Fitting an antibody to a patchy face of a fungal TUDOR domain protein

How does an antibody hold a surface that is charged in one place and greasy in the next? Carboxylates need polar partners to make up for the water they lose, while leucine and proline suit close nonpolar packing. Our target, a hypervirulence associated TUDOR domain-containing protein from Tremellomycetes, offers both side by side. Nothing here is measured in a lab: structures and outcomes alike are computed predictions.

The target sequence: MASPNKPPALLPDHTYIHVSSDLPPDAIAAAVSSSSQPDVKLEYRGPVGELDGEYIFEVASKAGEPVKRSGDLWSAKGDSVVHSVRSVPGVGSAEVLEHKQRSKRDEF

The starting antibody Fv: VH: QVQLQQSGAELSKPGASVKMSCKASGYVFTRHWMHWIKQRPGQGLEWIGYINLFDGRIEYNQNFKDKATLTADKSSSTAYMELSSLTSEDSAVYYCARGQTALDYWGQGTTLTVSS VL: DIQLTQSPSSLAVSAGDNVTMSCKSSQSLFNELVKFILLAWYQQKPGQSPKLLIYWASKRESGVPDRFTGSGSGTDFTLTISRVQVEDLAIYYCHQSVNLYTFGGGTKLEIK

A model of the two together, with the target as the first chain:
């Protein structure tokens, strides 16, 4: 049985948000889906290390396709998506993960 | 070992202002909101307001919006509350506490005595 | 403008008794966006800061004994302490986080 605490590797040109919250991750994902975000959803990808309440979400289209970090949808809607996440009750902070220069890939 | 360490007791005169502090340790300061709560002697808990330390949003109980001013210094992981135009009604213990849907860690309290 | 009314204002019981106290809200505490009941309970022992006991109406905070039970929904909430211990002497406050933040007036528990 796989370890439940290992976070997935972060993929290049995918969009990830680090959320700190006292709510469970499915409540945050559900709240964003029921808010005024018609084009995206959040998919929980795992914790930051072993810290309770520190979550990595991937931003996907409603059909489940990755929202590209460099793509037109994110360029147009990214600020609105982040604002919606930050507005969820129980979210203490939310921040788009910054990709390092293309010469190296970091994992969370 | 989350800790919220509040500044020491204050003795002030009516009409003055006081600024008290709440220093956080054991967690990333900007990932949790900081609340302030008033408790007069023998009385219950009264919510004053919070500051969202990530984005700077502040919300006040309407009864305190002309009394309390919330600030923070991210570099020192310290939240502050200033109370202005002090009266005897401001004599109380003031707590800081962190959280969003619930307040999971509380400071030890700062006692303010306002006497003429 | 959510009001919380706690009852009784005080009570005294013997160690080993079961105790029930009430918190009633002027509005539902179910937050429809996050799908949780945003009601918490705090214990304040004499001379101490409040301590979180229960959140989301019924979830115990880490380290809280299982003799503390939160229940209720909508506007009516209950904290039950089974087999009350001498160290449970405290004032108990309910707290809502649906619309800003409000504490109830408290219930003082004394042990004979």

HC and LC mark the binder's heavy and light chains, each numbered sequentially rather than by an antibody scheme. Each trial is compared with the working design, the best so far.

Suppose HC T101->S and LC L33->Y are present. Does the antibody become a poorer binder? Yes, it is predicted to be far poorer. HC T101 hydrogen bonds to target D22 and packs against D22 and L23, while LC L33 rests on target A31 and P89. Serine lacks threonine's methyl and tyrosine adds bulk, so either could spoil the fit, but the variant has no reliable pose to inspect.

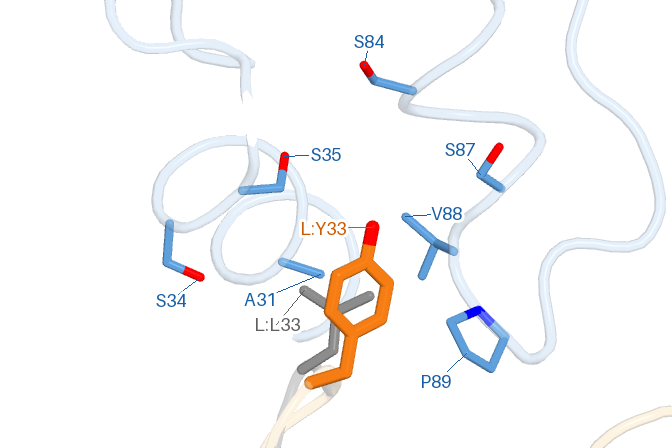
LC L33->Y near target A31 and P89, with the old side chain gray, the new one orange and the target's residues blue. Each close-up shows one of several predicted models, with close polar atoms joined by dashes; only those that persist from model to model count as bonds in the text.

What does HC A102->Y do to recognition of the target? Predicted recognition improves. The alanine, in the third HC loop, only grazes target D22. Tyrosine packs against it and adds a backbone hydrogen bond, plausibly enclosing the aspartate more fully. This mutation joins the working design.

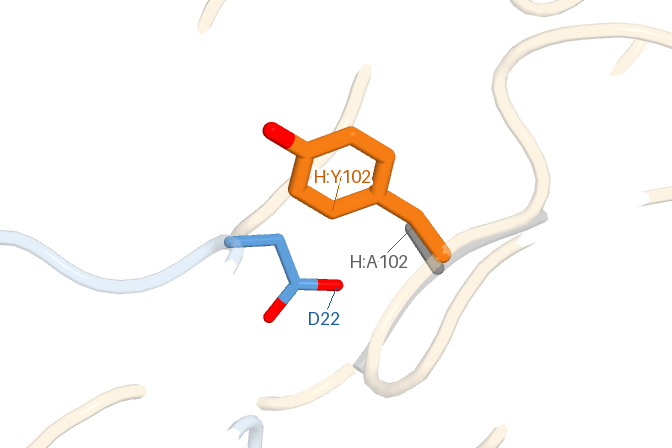
HC A102->Y beside target D22.

Is a variant with HC R31->K and HC Y102->A a stronger binder? No, it is predicted to be much weaker. HC R31 packs on target S20 and forms a salt bridge with E54, and the variant has no trustworthy pose. Since the starting design docks with alanine at HC 102, suspicion falls on the lysine, which keeps arginine's charge but lacks its broad hydrogen-bonding group.

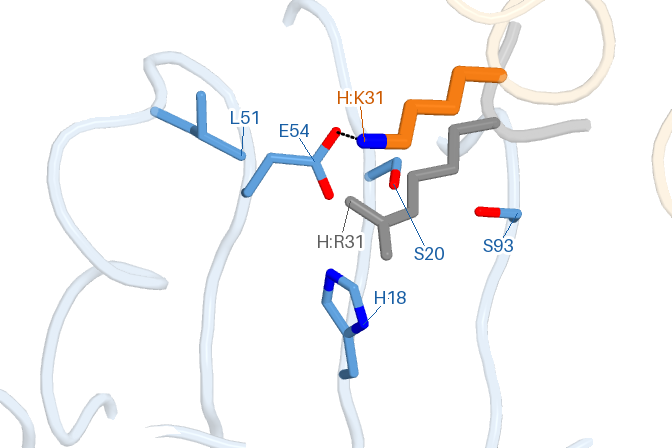
HC R31->K near target H18, S20 and E54.

Would HC T101->Y with LC L33->I bind less well than the working design? Yes, far less well in the prediction, and the model cannot place it with certainty. Isoleucine is a modest change against target A31 and P89, whereas tyrosine puts a large ring where threonine fits against D22 and L23. Crowding there is plausible but unproven.

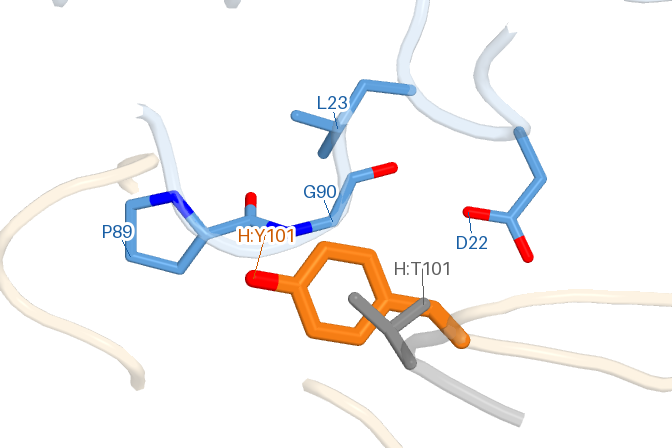
HC T101->Y near target D22 and L23.

Does HC N52->Y together with HC Y102->R improve binding? No, predicted binding declines steeply. HC N52 only brushes target G92, while tyrosine packs on G92 and S93. The arginine forms a salt bridge with target D22 and hydrogen bonds to its backbone. These contacts look attractive and do not explain the decline.

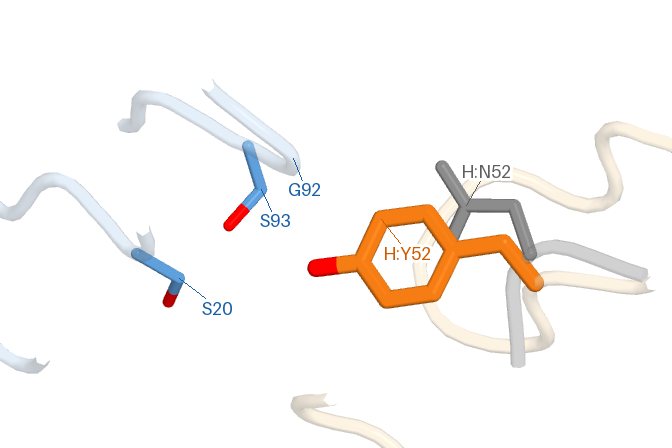
HC N52->Y near target S20, G92 and S93, with the old binder laid onto the new pose.

Suppose we have HC R31->S and HC Y102->N. Is the binder poorer? Yes, it is predicted to be poorer. Serine gives up the salt bridge to target E54 and hardly reaches S20. Asparagine keeps the backbone hydrogen bond to target D22 but loses the ring's packing, and LC F36 slips off target L23. Any of these losses could contribute.

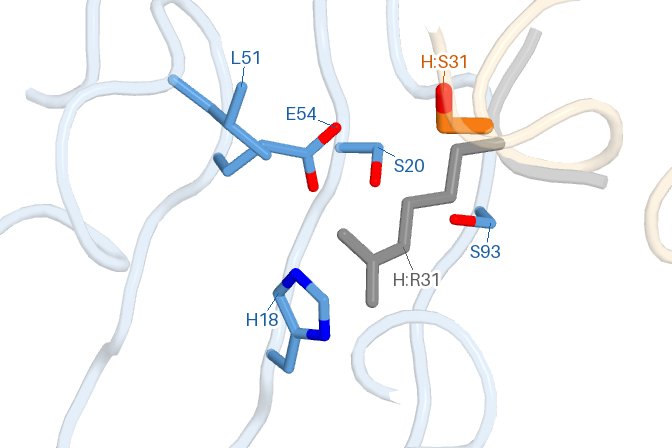
HC R31->S near target S20, E54 and S93.

How does LC N31->D affect recognition? It looks essentially the same in the model. Both side chains merely skim target P89, so the new charge probably has little to interact with. The working design keeps asparagine.

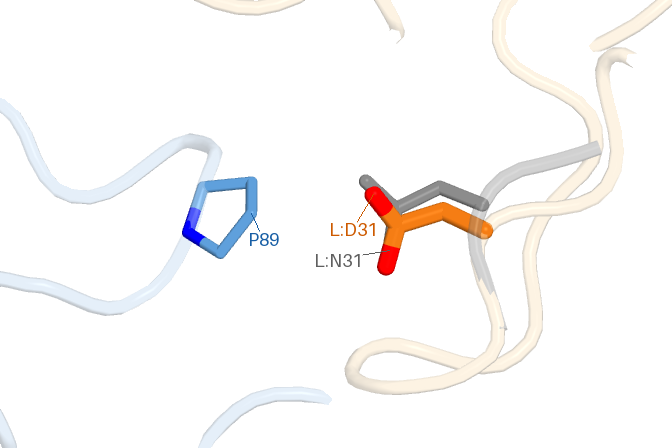
LC N31->D near target P89.

Is the variant with HC R31->T and HC Y102->N stronger? No, it is expected to bind more weakly. Threonine packs on target S20 and E54 but cannot form a salt bridge. Asparagine again keeps only its backbone bond to target D22, and LC F36 again leaves L23. Packing at HC 31 is apparently not enough to rescue the pair.

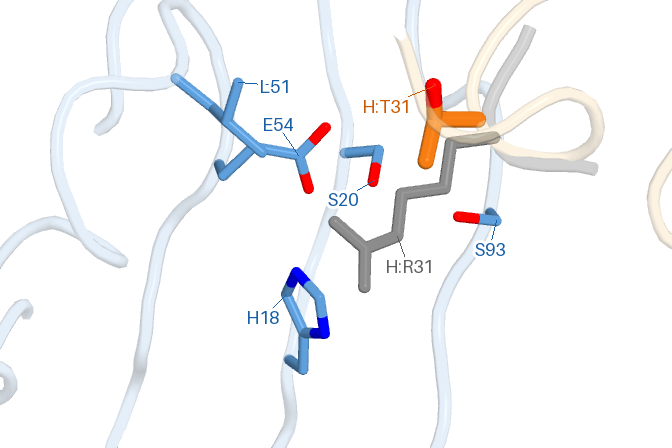
HC R31->T near target S20 and E54.

Would LC L33->V bind less well? No, it is predicted to bind about as well. The shorter valine lets go of target A31 but stays on P89, suggesting that the A31 contact is dispensable. Leucine stays in the working design.

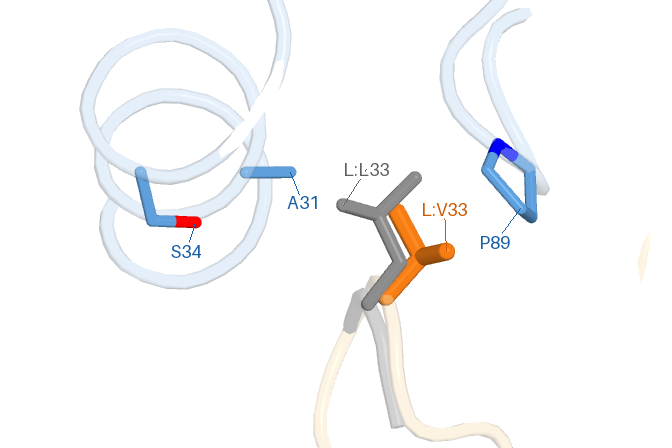
LC L33->V near target A31, S34 and P89.

Does combining HC R31->S with LC L33->Y improve binding? No, computed binding declines. Serine again forfeits the salt bridge to target E54, and tyrosine, for all its size, only grazes the A31 and P89 that leucine packs against. Both positions lose contact, so neither can take the blame alone.

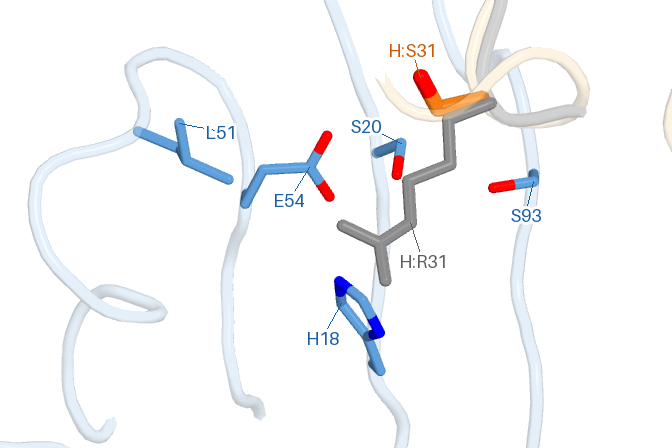
HC R31->S near target H18, S20 and E54.

Suppose HC F54->W and HC Y102->P go in. Does binding suffer? Yes, the prediction is far poorer and offers no dependable pose. HC F54 lies across target R86, S93, A94 and E95, where tryptophan may be too large. Proline removes the ring that packs on target D22 and has no backbone NH to donate. Either could be responsible.

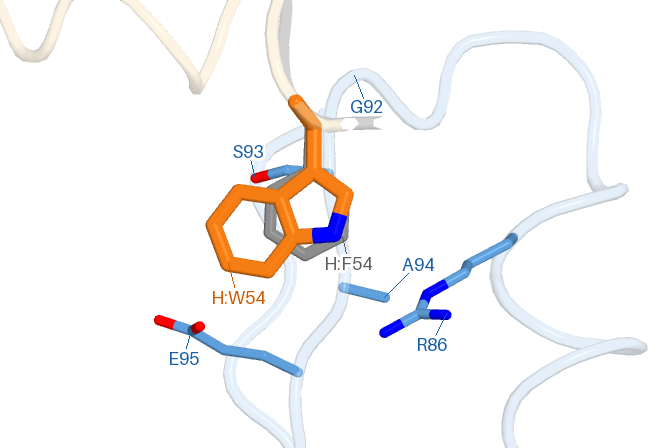
HC F54->W near target R86, S93, A94 and E95, with the variant laid onto the earlier design's pose.

What do HC W33->M and LC N31->Q do to recognition? Predicted recognition improves. Methionine gives up tryptophan's packing on target G92, while the longer glutamine now packs on P89. Elsewhere, HC Q100 loses its hydrogen bond to the target G90 backbone, but HC R31 gains hydrogen bonds to target H18, S20 and S93. The interface may be settling differently, though neither mutation can be credited alone. Both are carried forward.

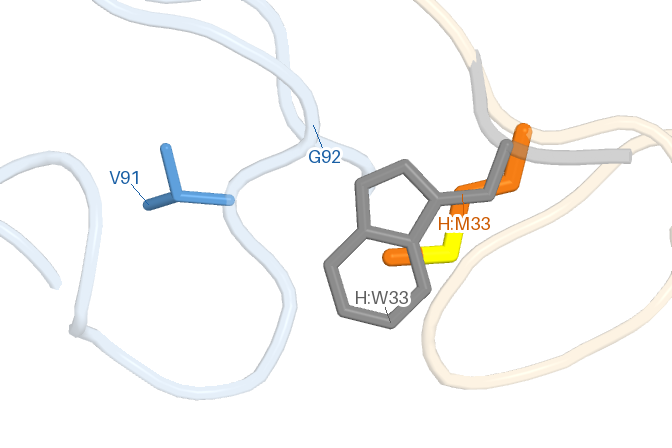
HC W33->M near target V91 and G92.

Is a variant with HC R57->I and LC V34->I stronger? Yes, it is predicted to be stronger. LC V34 now packs only on target L23, and isoleucine's extra carbon reaches P89 too, a natural fit between two nonpolar residues. HC 57 makes no lasting target contact either way, though an indirect effect is possible. HC F54 loses its packing on target R86, and HC T101 its packing on L23. Both mutations enter the working design.

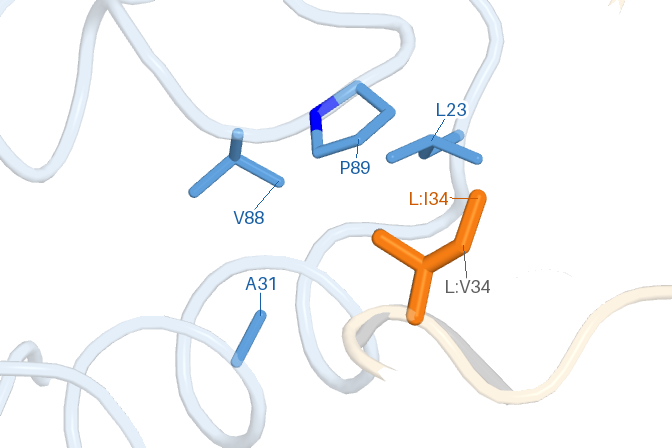
LC V34->I near target L23 and P89.

Would HC R31->K with LC F36->L bind less well? Yes, the model expects it to. HC R31 by now hydrogen bonds to target H18, S20 and S93 and forms salt bridges with E54 and E95. Lysine keeps the packing and the E95 bridge but loses the rest. Leucine scarcely meets target L23 and P24, where phenylalanine covers both plus A27. HC F54 regains target R86, evidently without making up the difference.

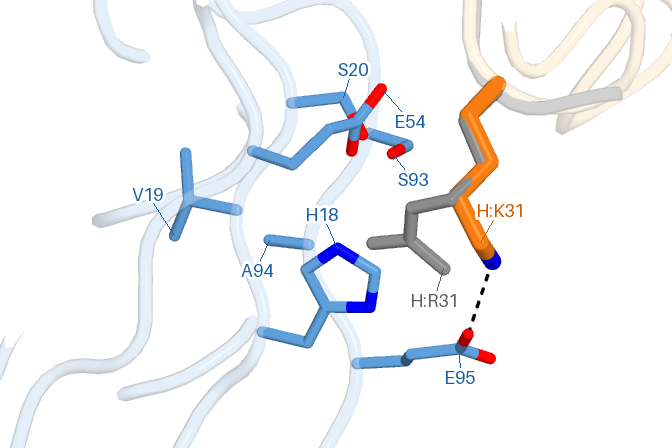
HC R31->K near target H18, S20, E54, S93 and E95.

Does HC L53->P improve binding? No, predicted binding declines. Neither residue holds a steady target contact, yet HC R31 loses target H18 and HC V28 comes off E54, while HC F54 regains R86. Proline restricts the backbone, so it may reshape the second HC loop and disturb the neighbouring first loop.

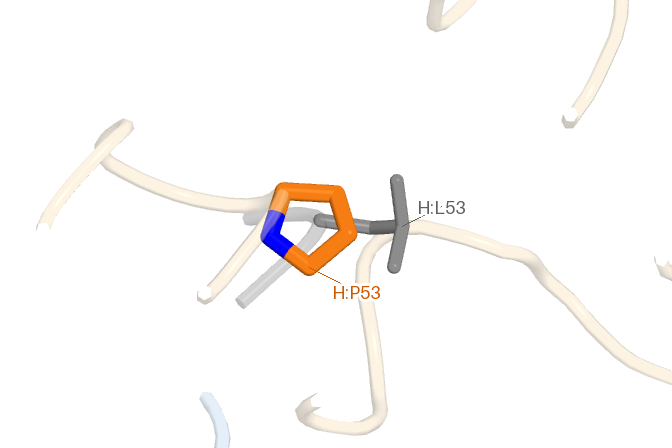
HC L53->P, with no target residue close enough to be drawn.

The best design overall carries HC W33->M, R57->I and A102->Y with LC N31->Q and V34->I. It is predicted to bind far better than the start, with a confidently modelled interface.

Its sequence: VH: QVQLQQSGAELSKPGASVKMSCKASGYVFTRHMMHWIKQRPGQGLEWIGYINLFDGIIEYNQNFKDKATLTADKSSSTAYMELSSLTSEDSAVYYCARGQTYLDYWGQGTTLTVSS VL: DIQLTQSPSSLAVSAGDNVTMSCKSSQSLFQELIKFILLAWYQQKPGQSPKLLIYWASKRESGVPDRFTGSGSGTDFTLTISRVQVEDLAIYYCHQSVNLYTFGGGTKLEIK

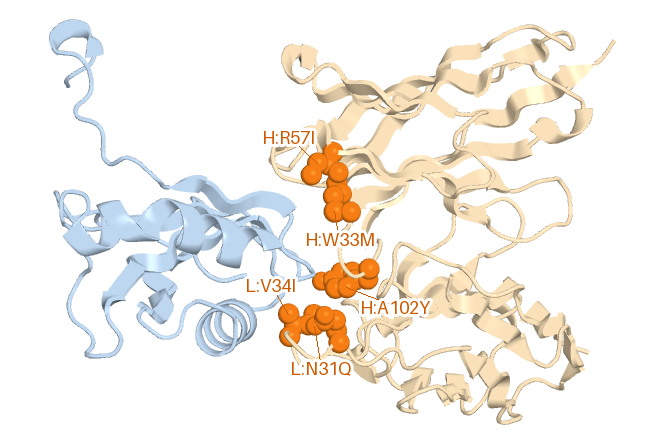
The whole final complex, with the target pale blue, the binder pale orange and side chains that differ from the start as orange spheres.

So what does this target want? On the polar side, the predictions favor arginine at HC 31, reaching target E54 and E95 while hydrogen bonding to H18, S20 and S93. Nearby, HC F54 covers target S93 to E95, and HC D55 pairs with R86. Target D22 is held by backbone hydrogen bonds from HC Q100, T101 and Y102, with a small hydroxyl side chain at 101 and an aromatic ring at 102.

On the greasy side, the predictions favor aromatic LC F36 and W56 over target L23 and P24, and LC I34 spanning L23 and P89, with LC Q31 also against P89. Leucine or valine serves at LC 33.

They argue against proline at HC 53, even though it sits off the target. Variants that replace HC R31, T101, F54 or Y102, or LC F36, also fare worse, as does the one with tyrosine at HC 52. Those mutations all come in pairs, so the case against any one of them is less certain.